The target was 2-dehydro-3-deoxygalactonokinase from Paracoccaceae.

Target sequence, possibly a single domain: MENWLAGSADNAQLRLWHNGTHASEDIALQGAAPDDLMRTRMDRLGISRAVLAGPDGARRPLPCTAMDPQPAAQGLHLLPGLSQASTGEYATATEATTIAGVLKAQPRFDGAICLTGDTTLWAHISAQEVVSITRTGTGKLFHALYGAILPEIDAEFDHALSETLSRPERLMRLTATATSGAGLGALIGAELAAARPWWLGLQVLAFGPLARFVTHALQLQGTAVTEGASDAALLAGLQHAAG

Starting nanobody, numbered sequentially along the chain: QVQLQESGGGLVQAGGSLRLSCAASERIFRDYLIGWFRQGPGKEREFAAAIGSKLGKTYYADSVKGRFTISRDNDKNTVYLQMNSLKPDDTAVYYCAATNRYISSISDLLGAVQYWGQGTQVTVSS

This is the structural model for those sequences.
């Protein structure tokens, strides 16, 4: 069996996987460059093949396929992000790798991939390419107002969702209430109003910690939507790149 | 590098009070839910209290509600646990814990913790 390392990094942490395991090791960067840490681990473990997604690196202009590993020193390959010149928006290397993992499992998928997290990335997929993207700040705003604890989907959530989906300008008033349920409903509704070109008339795959709220909201609109597992998709993309 | 550091543990008689401190790095204090877990002799680690970074919302286990108060000191990047009316059953190692991962309820916090402190011993004598 050929040993390999896979990494996904942001500015604070590097997540590592070995030999296709599902469990990751999380390492604080503490100012170190993630590629240097990867190479150090490759040397220590005697591993000659690795892939790394992020945090910085080359970005490929849309439309394009999600995956194009770039060789670096010592058998490390760097996984690029994606850029959209028309809006100045971009997808991170981790997001692009996650999209590649989704499309590896569903190569005929045509529609939108919605990656929720601190921000939400919407990506339109056609003919195995990422055609366009947009990013919303739903997670950042929710966290800033209400913290890490997610509400239940209930009547307050649904009412606020309906209000801002039809009248997104109501967001500022509705978020003045104290409940996190109404607050998240309002944020999701406004997000969907802004992201209509990515879901209206399309099928959607939703991922990440807010996916169940996006899925619920889209189901109320009659949109074909399915949740997937972010970590599984990211790992599938990393394995595809190593492969 | 240490991201969370507890202090303030010790020996106290039943009915007494003690204040625990958790000094956090600036990033963790600013952006993370910070709380306390405790592990008594022969018991599993259990949630005691937590406080949010943005609105300062507080959360308490039923077993400590009304007796413990969690608070933040923004000047010192420190979270405090004021423990009053202490009982022998409060004897435990108290751990500071932090996460910025989304959770559906405070009962999910244990599985979402990203950073643990080293622990501080609290012993309540009868």
């Amino acid at each position: 069996m050929e040993n390999w390392l896979a990494g996904s990094a942001d500015n604070a942490q590097l997540r590592l996987w070995h030999n296709g395991t599902h469990a990751s090791e999380d390492i604080a960067l503490q100012g170190a460059a993630p590629d240097d840490l990867m190479r150090t681990r490759m040397d220590r473990l005697g591993i000659s093949r690795a892939v790394l997604a992020g945090p910085d690196g080359a970005r490929r202009p849309l439309p394009c396929t999600a995956m194009d590993p770039q060789p670096a020193a010592q058998g490390l390959h760097l996984l690029p992000g994606l850029s959209q010149a028309s809006t100045g928006e971009y997808a991170t290397a981790t997001e692009a790798t996650t999209i590649a993992g989704v499309l590896k499992a569903q190569p005929r998928f045509d529609g939108a991939i919605c990656l929720t997290g601190d921000t939400t990335l919407w990506a339109h997929i056609s003919a195995q390419e990422v055609v366009s993207i947009t990013r919303t700040g739903t997670g950042k705003l929710f966290h800033a107002l209400y913290g890490a604890i997610l509400p239940e989907i209930d009547a307050e959530f649904d009412h606020a969702l309906s209000e801002t989906l039809s009248r997104p300008e109501r967001l500022m008033r509705l978020t003045a209430t104290a409940t996190s349920g109404a607050g998240l409903g309002a944020l999701i509704g406004a997000e969907l109003a802004a992201a209509r070109p990515w879901w209206l008339g399309l099928q959607v795959l939703a991922f990440g910690p807010l996916a169940r709220f996006v899925t619920h909201a889209l189901q109320l609109q009659g949109t074909a939507v399915t949740e997937g597992a972010s970590d599984a998709a990211l790992l599938a993309g990393l394995q595809h790149a190593a492969g | 590098q240490v991201q969370l550091q507890e202090s303030g543990g010790g020996l106290v008689q039943a009915g007494g009070s003690l204040r625990l401190s958790c000094a956090a790095s600036e990033r963790i204090f600013r952006d993370y839910l910070i709380g306390w877990f405790r592990q008594g002799p022969g018991k599993e680690r259990e949630f005691a209290a937590a406080i949010g970074s943005k609105l300062g919302k507080t959360y308490y286990a039923d077993s400590v509600k009304g007796r413990f108060t969690i608070s933040r000191d923004n000047d010192k990047n420190t979270v405090y646990l004021q423990m009053n009316s202490l009982k022998p059953d409060d004897t435990a190692v108290y751990y500071c814990a932090a996460t910025n991962r989304y959770i559906s309820s405070i009962s999910d916090l244990l599985g979402a913790v990203q950073y643990w402190g080293q622990g501080t011993q609290v012993t309540v004598s009868s």

All structures and binding effects described here were predicted by computation, not measured.

## Mutant 1: S104N and I106V

With S104N and I106V in CDR3, the nanobody was predicted to bind more tightly than the starting design. Asn104 hydrogen-bonded to the target's Arg212, as serine had, and Val106 only grazed its Ile149, as isoleucine had. These similar contacts left the gain unexplained, but the pair became the reference, the best design so far.

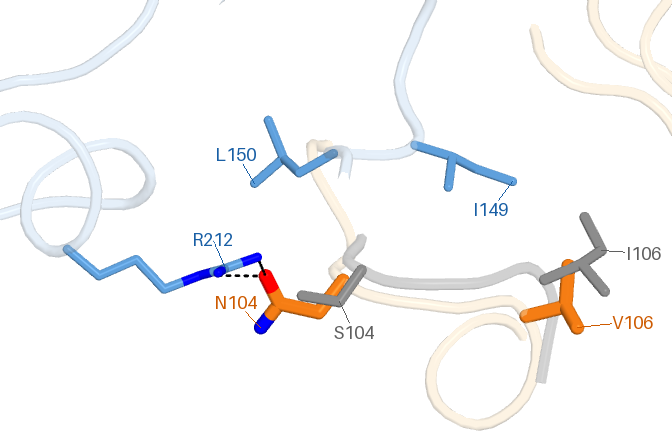
S104N and I106V near the target's Ile149, Leu150 and Arg212, with old side chains gray, new ones orange and target residues blue. Each close-up shows one of several predicted models, with close polar atoms joined by dashes; some don't hold up in repeat predictions, and the text doesn't count them.

## Mutant 2: L33Y

The CDR1 mutation L33Y came out far behind the reference in the prediction. Leu33 had rested against the target's Ile149, a natural pairing of aliphatic side chains. With tyrosine there, no reliable binding arrangement emerged, perhaps because the larger, rigid ring did not fit.

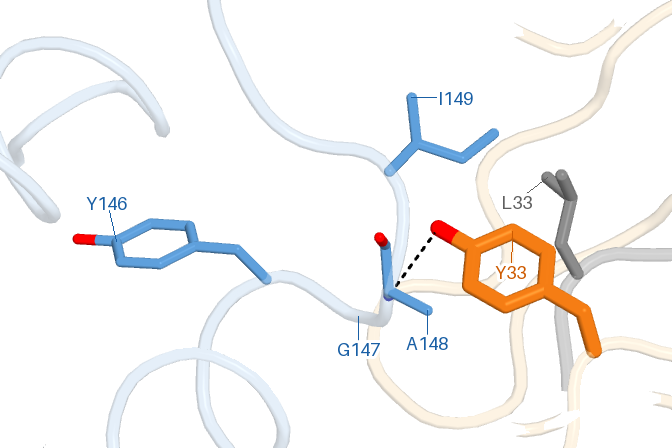
L33Y beside target residues Tyr146, Ala148 and Ile149.

## Mutant 3: R101P and Y102I

Combining R101P and Y102I in CDR3 gave much weaker predicted binding. Arg101 had only brushed the target, but Tyr102 had packed against its Gly139, Phe142, His143, Ala148, Leu150 and Pro209, and hydrogen-bonded to the Gly139 backbone. The mutant could not be placed confidently. Either losing the ring or constraining the loop with proline could have been responsible.

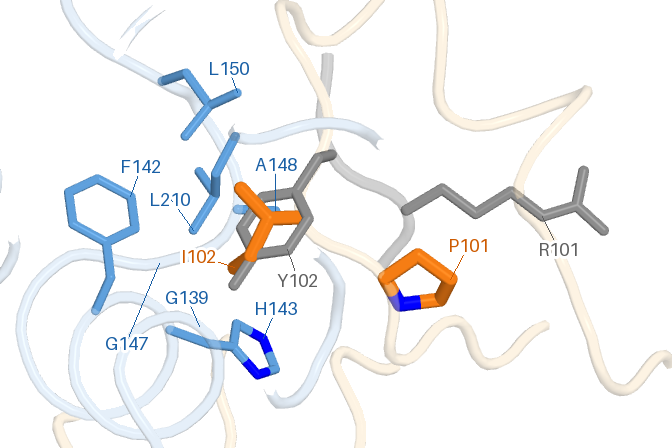
R101P and Y102I with target residues including Phe142, His143 and Leu150.

## Mutant 4: I34L and N100H

I34L in CDR1 and N100H in CDR3 together came out ahead in the prediction. Position 34 made no lasting target contact with either side chain. His100 kept asparagine's backbone hydrogen bond to the target's His143 and also packed against that residue. The added packing plausibly helped, although Leu34 may have contributed indirectly. Both mutations joined the reference.

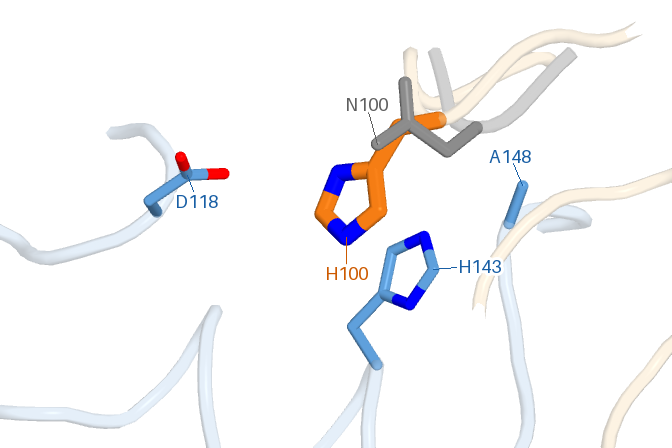
N100H near the target's Asp118, His143 and Ala148.

## Mutant 5: Y102K and I103V

The mutant carrying Y102K and I103V was predicted to bind far more weakly. In the reference, Ile103 packed on the target's Ile149 and formed backbone-to-backbone hydrogen bonds with its Ala148 and Leu150. The mutant's placement was uncertain. A charged lysine probably suited the largely nonpolar site of Tyr102 poorly, though the smaller valine could also have mattered.

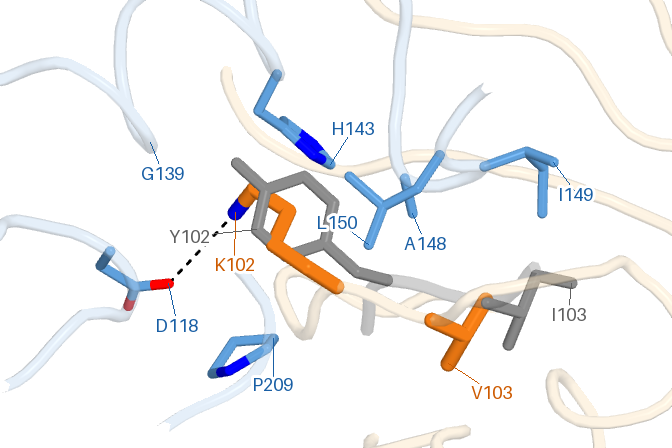
Y102K and I103V with the target's His143, Ala148, Ile149 and Leu150.

## Mutant 6: D31N and K54S

D31N in CDR1, paired with K54S in CDR2, fell far behind in the prediction. Residue 31 skimmed the target's His143 before and after. Lys54 had lain along target residues Ala144, Leu145 and Tyr146, whereas serine made only a hydrogen bond to the Ala144 backbone. New contacts from the binder's Leu33, Ser53 and Leu55 did not compensate, suggesting that lysine's long carbon chain was useful packing material.

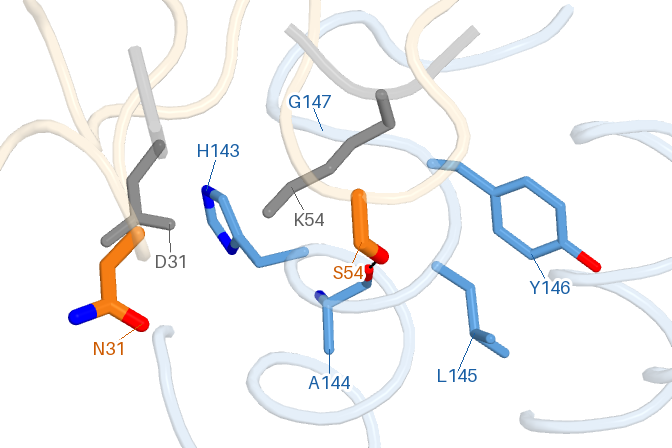
D31N and K54S beside target residues His143 to Gly147.

## Mutant 7: Y59F

Y59F in CDR2 left predicted binding about the same. Phenylalanine packed on the target's Ile149 just as tyrosine had, so the hydroxyl appeared dispensable. The reference retained Tyr59.

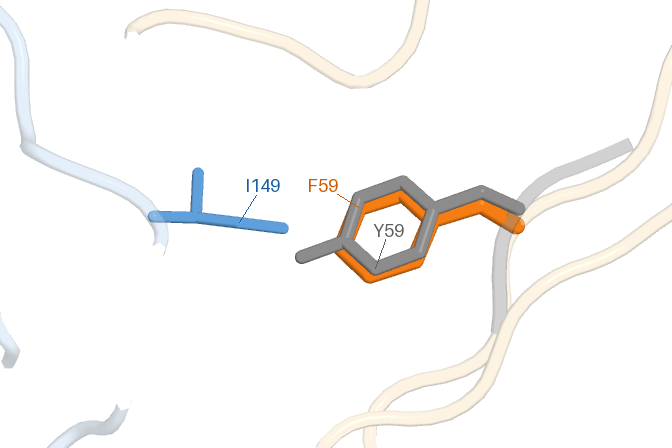
Y59F next to the target's Ile149.

## Mutant 8: L33F

With L33F, the nanobody was predicted to bind much more weakly. Leucine's contact with the target's Ile149 gave way to a complex that could not be modelled reliably. Since phenylalanine fared like tyrosine, the likely problem was the ring's bulk or shape rather than a hydroxyl.

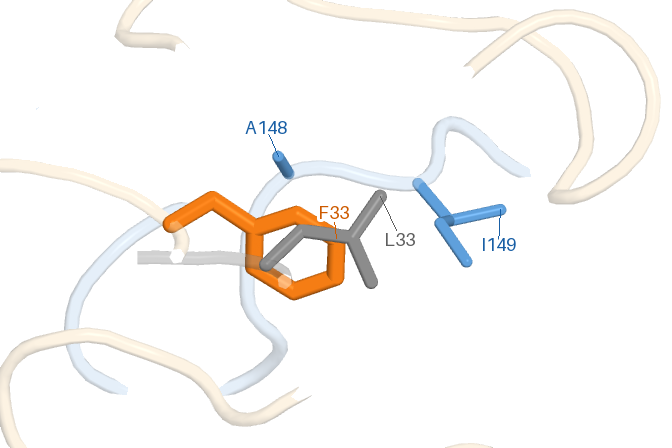
L33F beside the target's Ala148 and Ile149.

## Mutant 9: K54R and R101Y

Together, K54R and R101Y came out far behind in the prediction. Lys54 had packed on the target's Ala144 to Tyr146, while Arg101 had lightly touched its Gln13 and Ala148. No trustworthy arrangement emerged for the mutant. Keeping a positive charge at 54 was not enough to protect this pair, but neither mutation could be blamed individually.

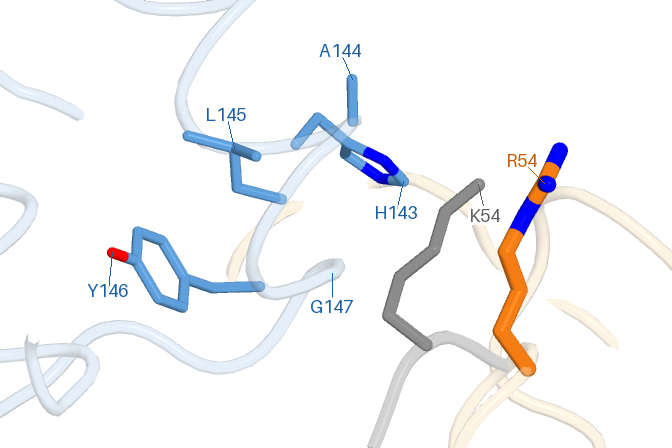
K54R, laid onto the reference pose, beside target residues His143 to Gly147.

## Mutant 10: L55V and Y59R

The CDR2 mutations L55V and Y59R led to far weaker predicted binding. Leu55 had grazed the target's Leu145 and Tyr146, and valine grazed only Leu145. Arg59 still packed on the target's Ile149. A charged side chain may have been a poorer partner for isoleucine than a ring, but these small contact changes did not explain so large a loss.

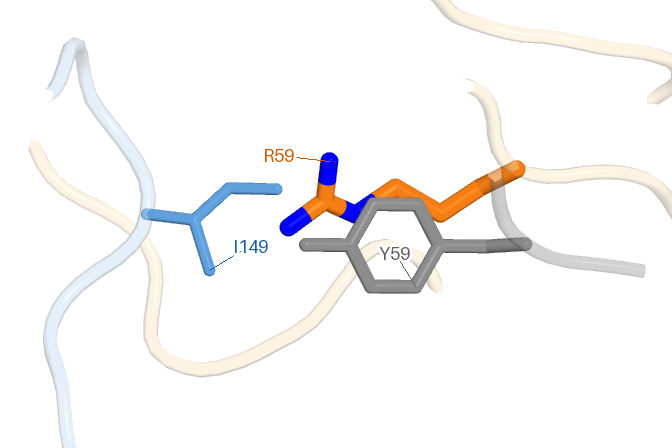
Y59R next to the target's Ile149.

## Mutant 11: L55H and I103P

L55H with I103P also landed far behind in the prediction, and the binder's position became unclear. Leu55 had been peripheral, whereas Ile103 had paired its backbone with the target's Ala148 and Leu150. Proline lacks a backbone NH and probably disrupted that pairing, although an effect of His55 could not be excluded.

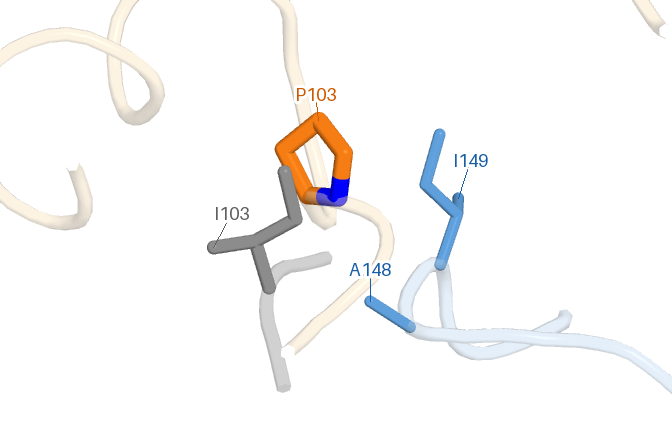
I103P, superimposed on the reference pose, with the target's Ala148 and Ile149.

## Mutant 12: R101S and N104S

The combination of R101S and N104S was predicted to bind more weakly. Ser101 kept a faint contact with the target's Ala148 but lost arginine's touch on Gln13. Ser104 still hydrogen-bonded to the target's Arg212. The result fitted a preference for asparagine at 104, as in mutant 1, but neither comparison isolated it.

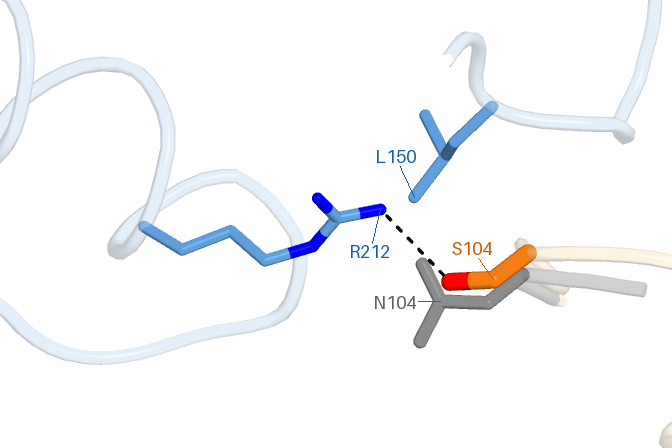
N104S near the target's Leu150 and Arg212.

## Mutant 13: D31S and R101K

D31S and R101K came out behind in the prediction. Ser31 brushed the target's His143 as aspartate had, while Lys101 stayed near its Ala148 but no longer reached Gln13. Arginine's longer reach may have mattered, though such light contacts offered little explanation.

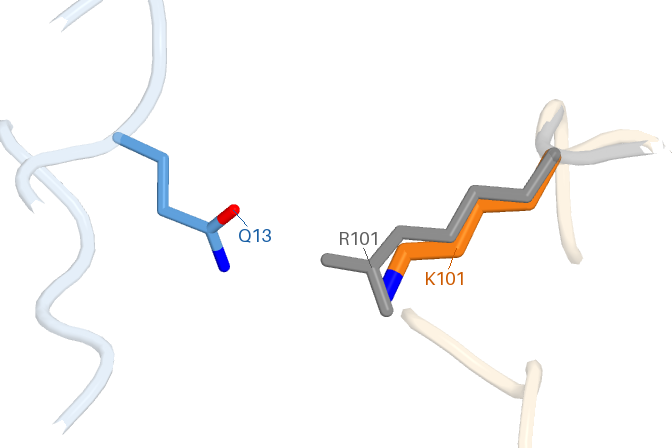
R101K near the target's Gln13.

## Mutant 14: Y102F

On its own, Y102F was predicted to bind more tightly. Phenylalanine gave up the hydrogen bond to the target's Gly139 backbone, kept all of tyrosine's packing partners and added Leu210. Burying a hydroxyl means stripping away its water, and here the hydrogen bond apparently did not repay that cost. This mutant became the reference.

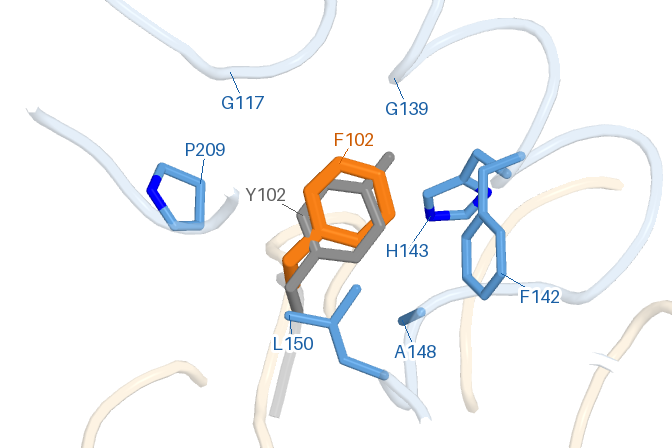
Y102F among the target's Gly139, Phe142, His143, Leu150 and Pro209.

## Mutant 15: R101D and I103W

Introducing R101D and I103W put the design far behind in the prediction, with no dependable model of the complex. In the reference, Arg101 formed a salt bridge with the target's Asp26, which an aspartate would be expected to repel. Tryptophan might also have crowded the backbone pairing that Ile103 made around the target's Ile149.

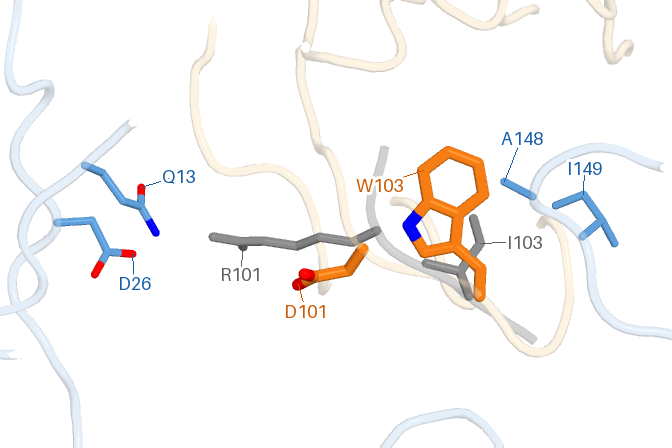
R101D and I103W with the target's Gln13, Asp26, Ala148 and Ile149.

## Mutant 16: F102V

F102V alone was predicted to bind far more weakly. Valine still packed on the target's Gly139, His143, Leu150 and Pro209 but lost Phe142, Ala148 and Leu210. The binder's His100 lost its hydrogen bond, Lys54 left the target's Tyr146, and Leu33 shifted from Ile149 to Ala148. A new salt bridge from Arg101 to the target's Asp10 did not offset this. Underfilling the pocket seemed to unsettle the wider interface.

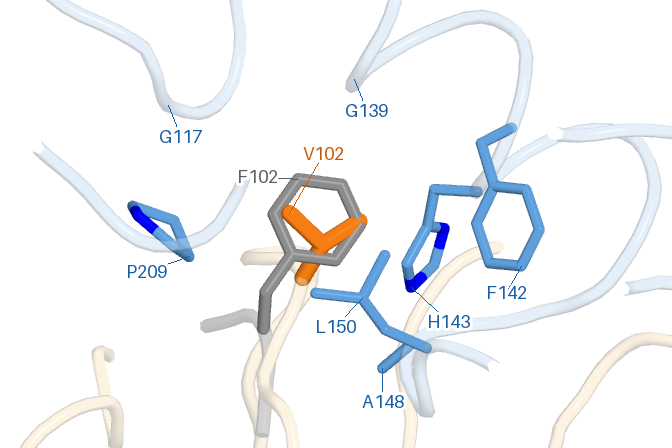
F102V among the target's Gly139, Phe142, His143, Ala148 and Leu150.

## Mutant 17: K54L and F102L

K54L with F102L came out far behind in the prediction. Leu102 touched the same target residues as phenylalanine, but Leu54 kept only Ala144. The binder's Leu33 again moved to Ala148 and His100 lost its hydrogen bond, while Leu55 and Tyr59 gained contacts with the target's Leu145 and Tyr146, respectively. The resemblance to F102V suggested that the flat ring mattered, though losing Lys54 may have contributed.

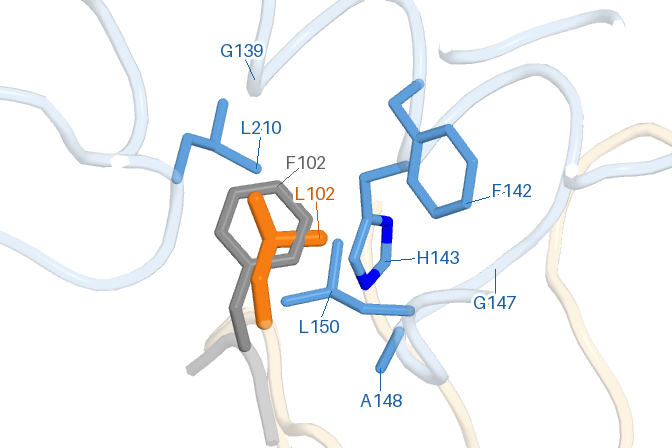
F102L among the target's Phe142, His143, Leu150 and Leu210.

## The resulting design

Mutant 14 was the best overall, carrying I34L, N100H, Y102F, S104N and I106V. It was predicted to bind much more tightly than the starting nanobody, with a confidently modelled interface.

Final sequence: QVQLQESGGGLVQAGGSLRLSCAASERIFRDYLLGWFRQGPGKEREFAAAIGSKLGKTYYADSVKGRFTISRDNDKNTVYLQMNSLKPDDTAVYYCAATHRFINSVSDLLGAVQYWGQGTQVTVSS

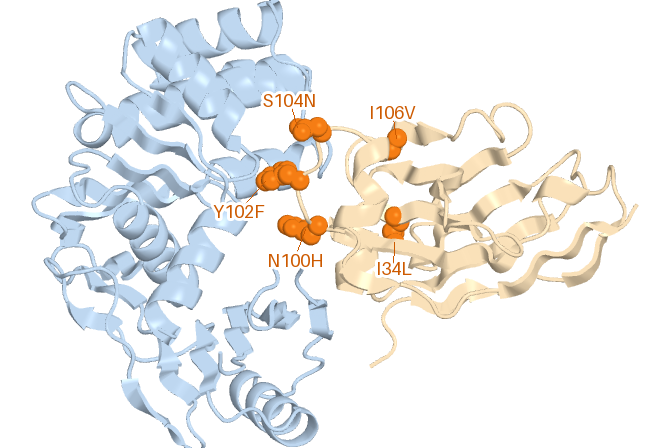
The final complex, with the target pale blue, the binder pale orange and side chains that differ from the start shown as orange spheres.

The predictions favored an interface centered on CDR3, with phenylalanine at binder position 102 filling the nonpolar pocket that included the target's Phe142, Leu150 and Leu210. Beside it, Ile103 paired its backbone with the target's Ala148 and Leu150. The target's Ile149 was best served by leucine at binder position 33 and accepted either tyrosine or phenylalanine at 59.

Around this core, the favored design set His100 against the target's His143, Arg101 opposite Asp26, Asn104 at Arg212 and Lys54 along Ala144 to Tyr146, although those choices rested on paired mutations. The clearest things to avoid were aromatic rings at 33 and a small side chain at 102. With less certainty, the predictions also disfavored charge at 59 or 102, other non-aromatic residues at 102, and replacing Lys54, Arg101 or Ile103.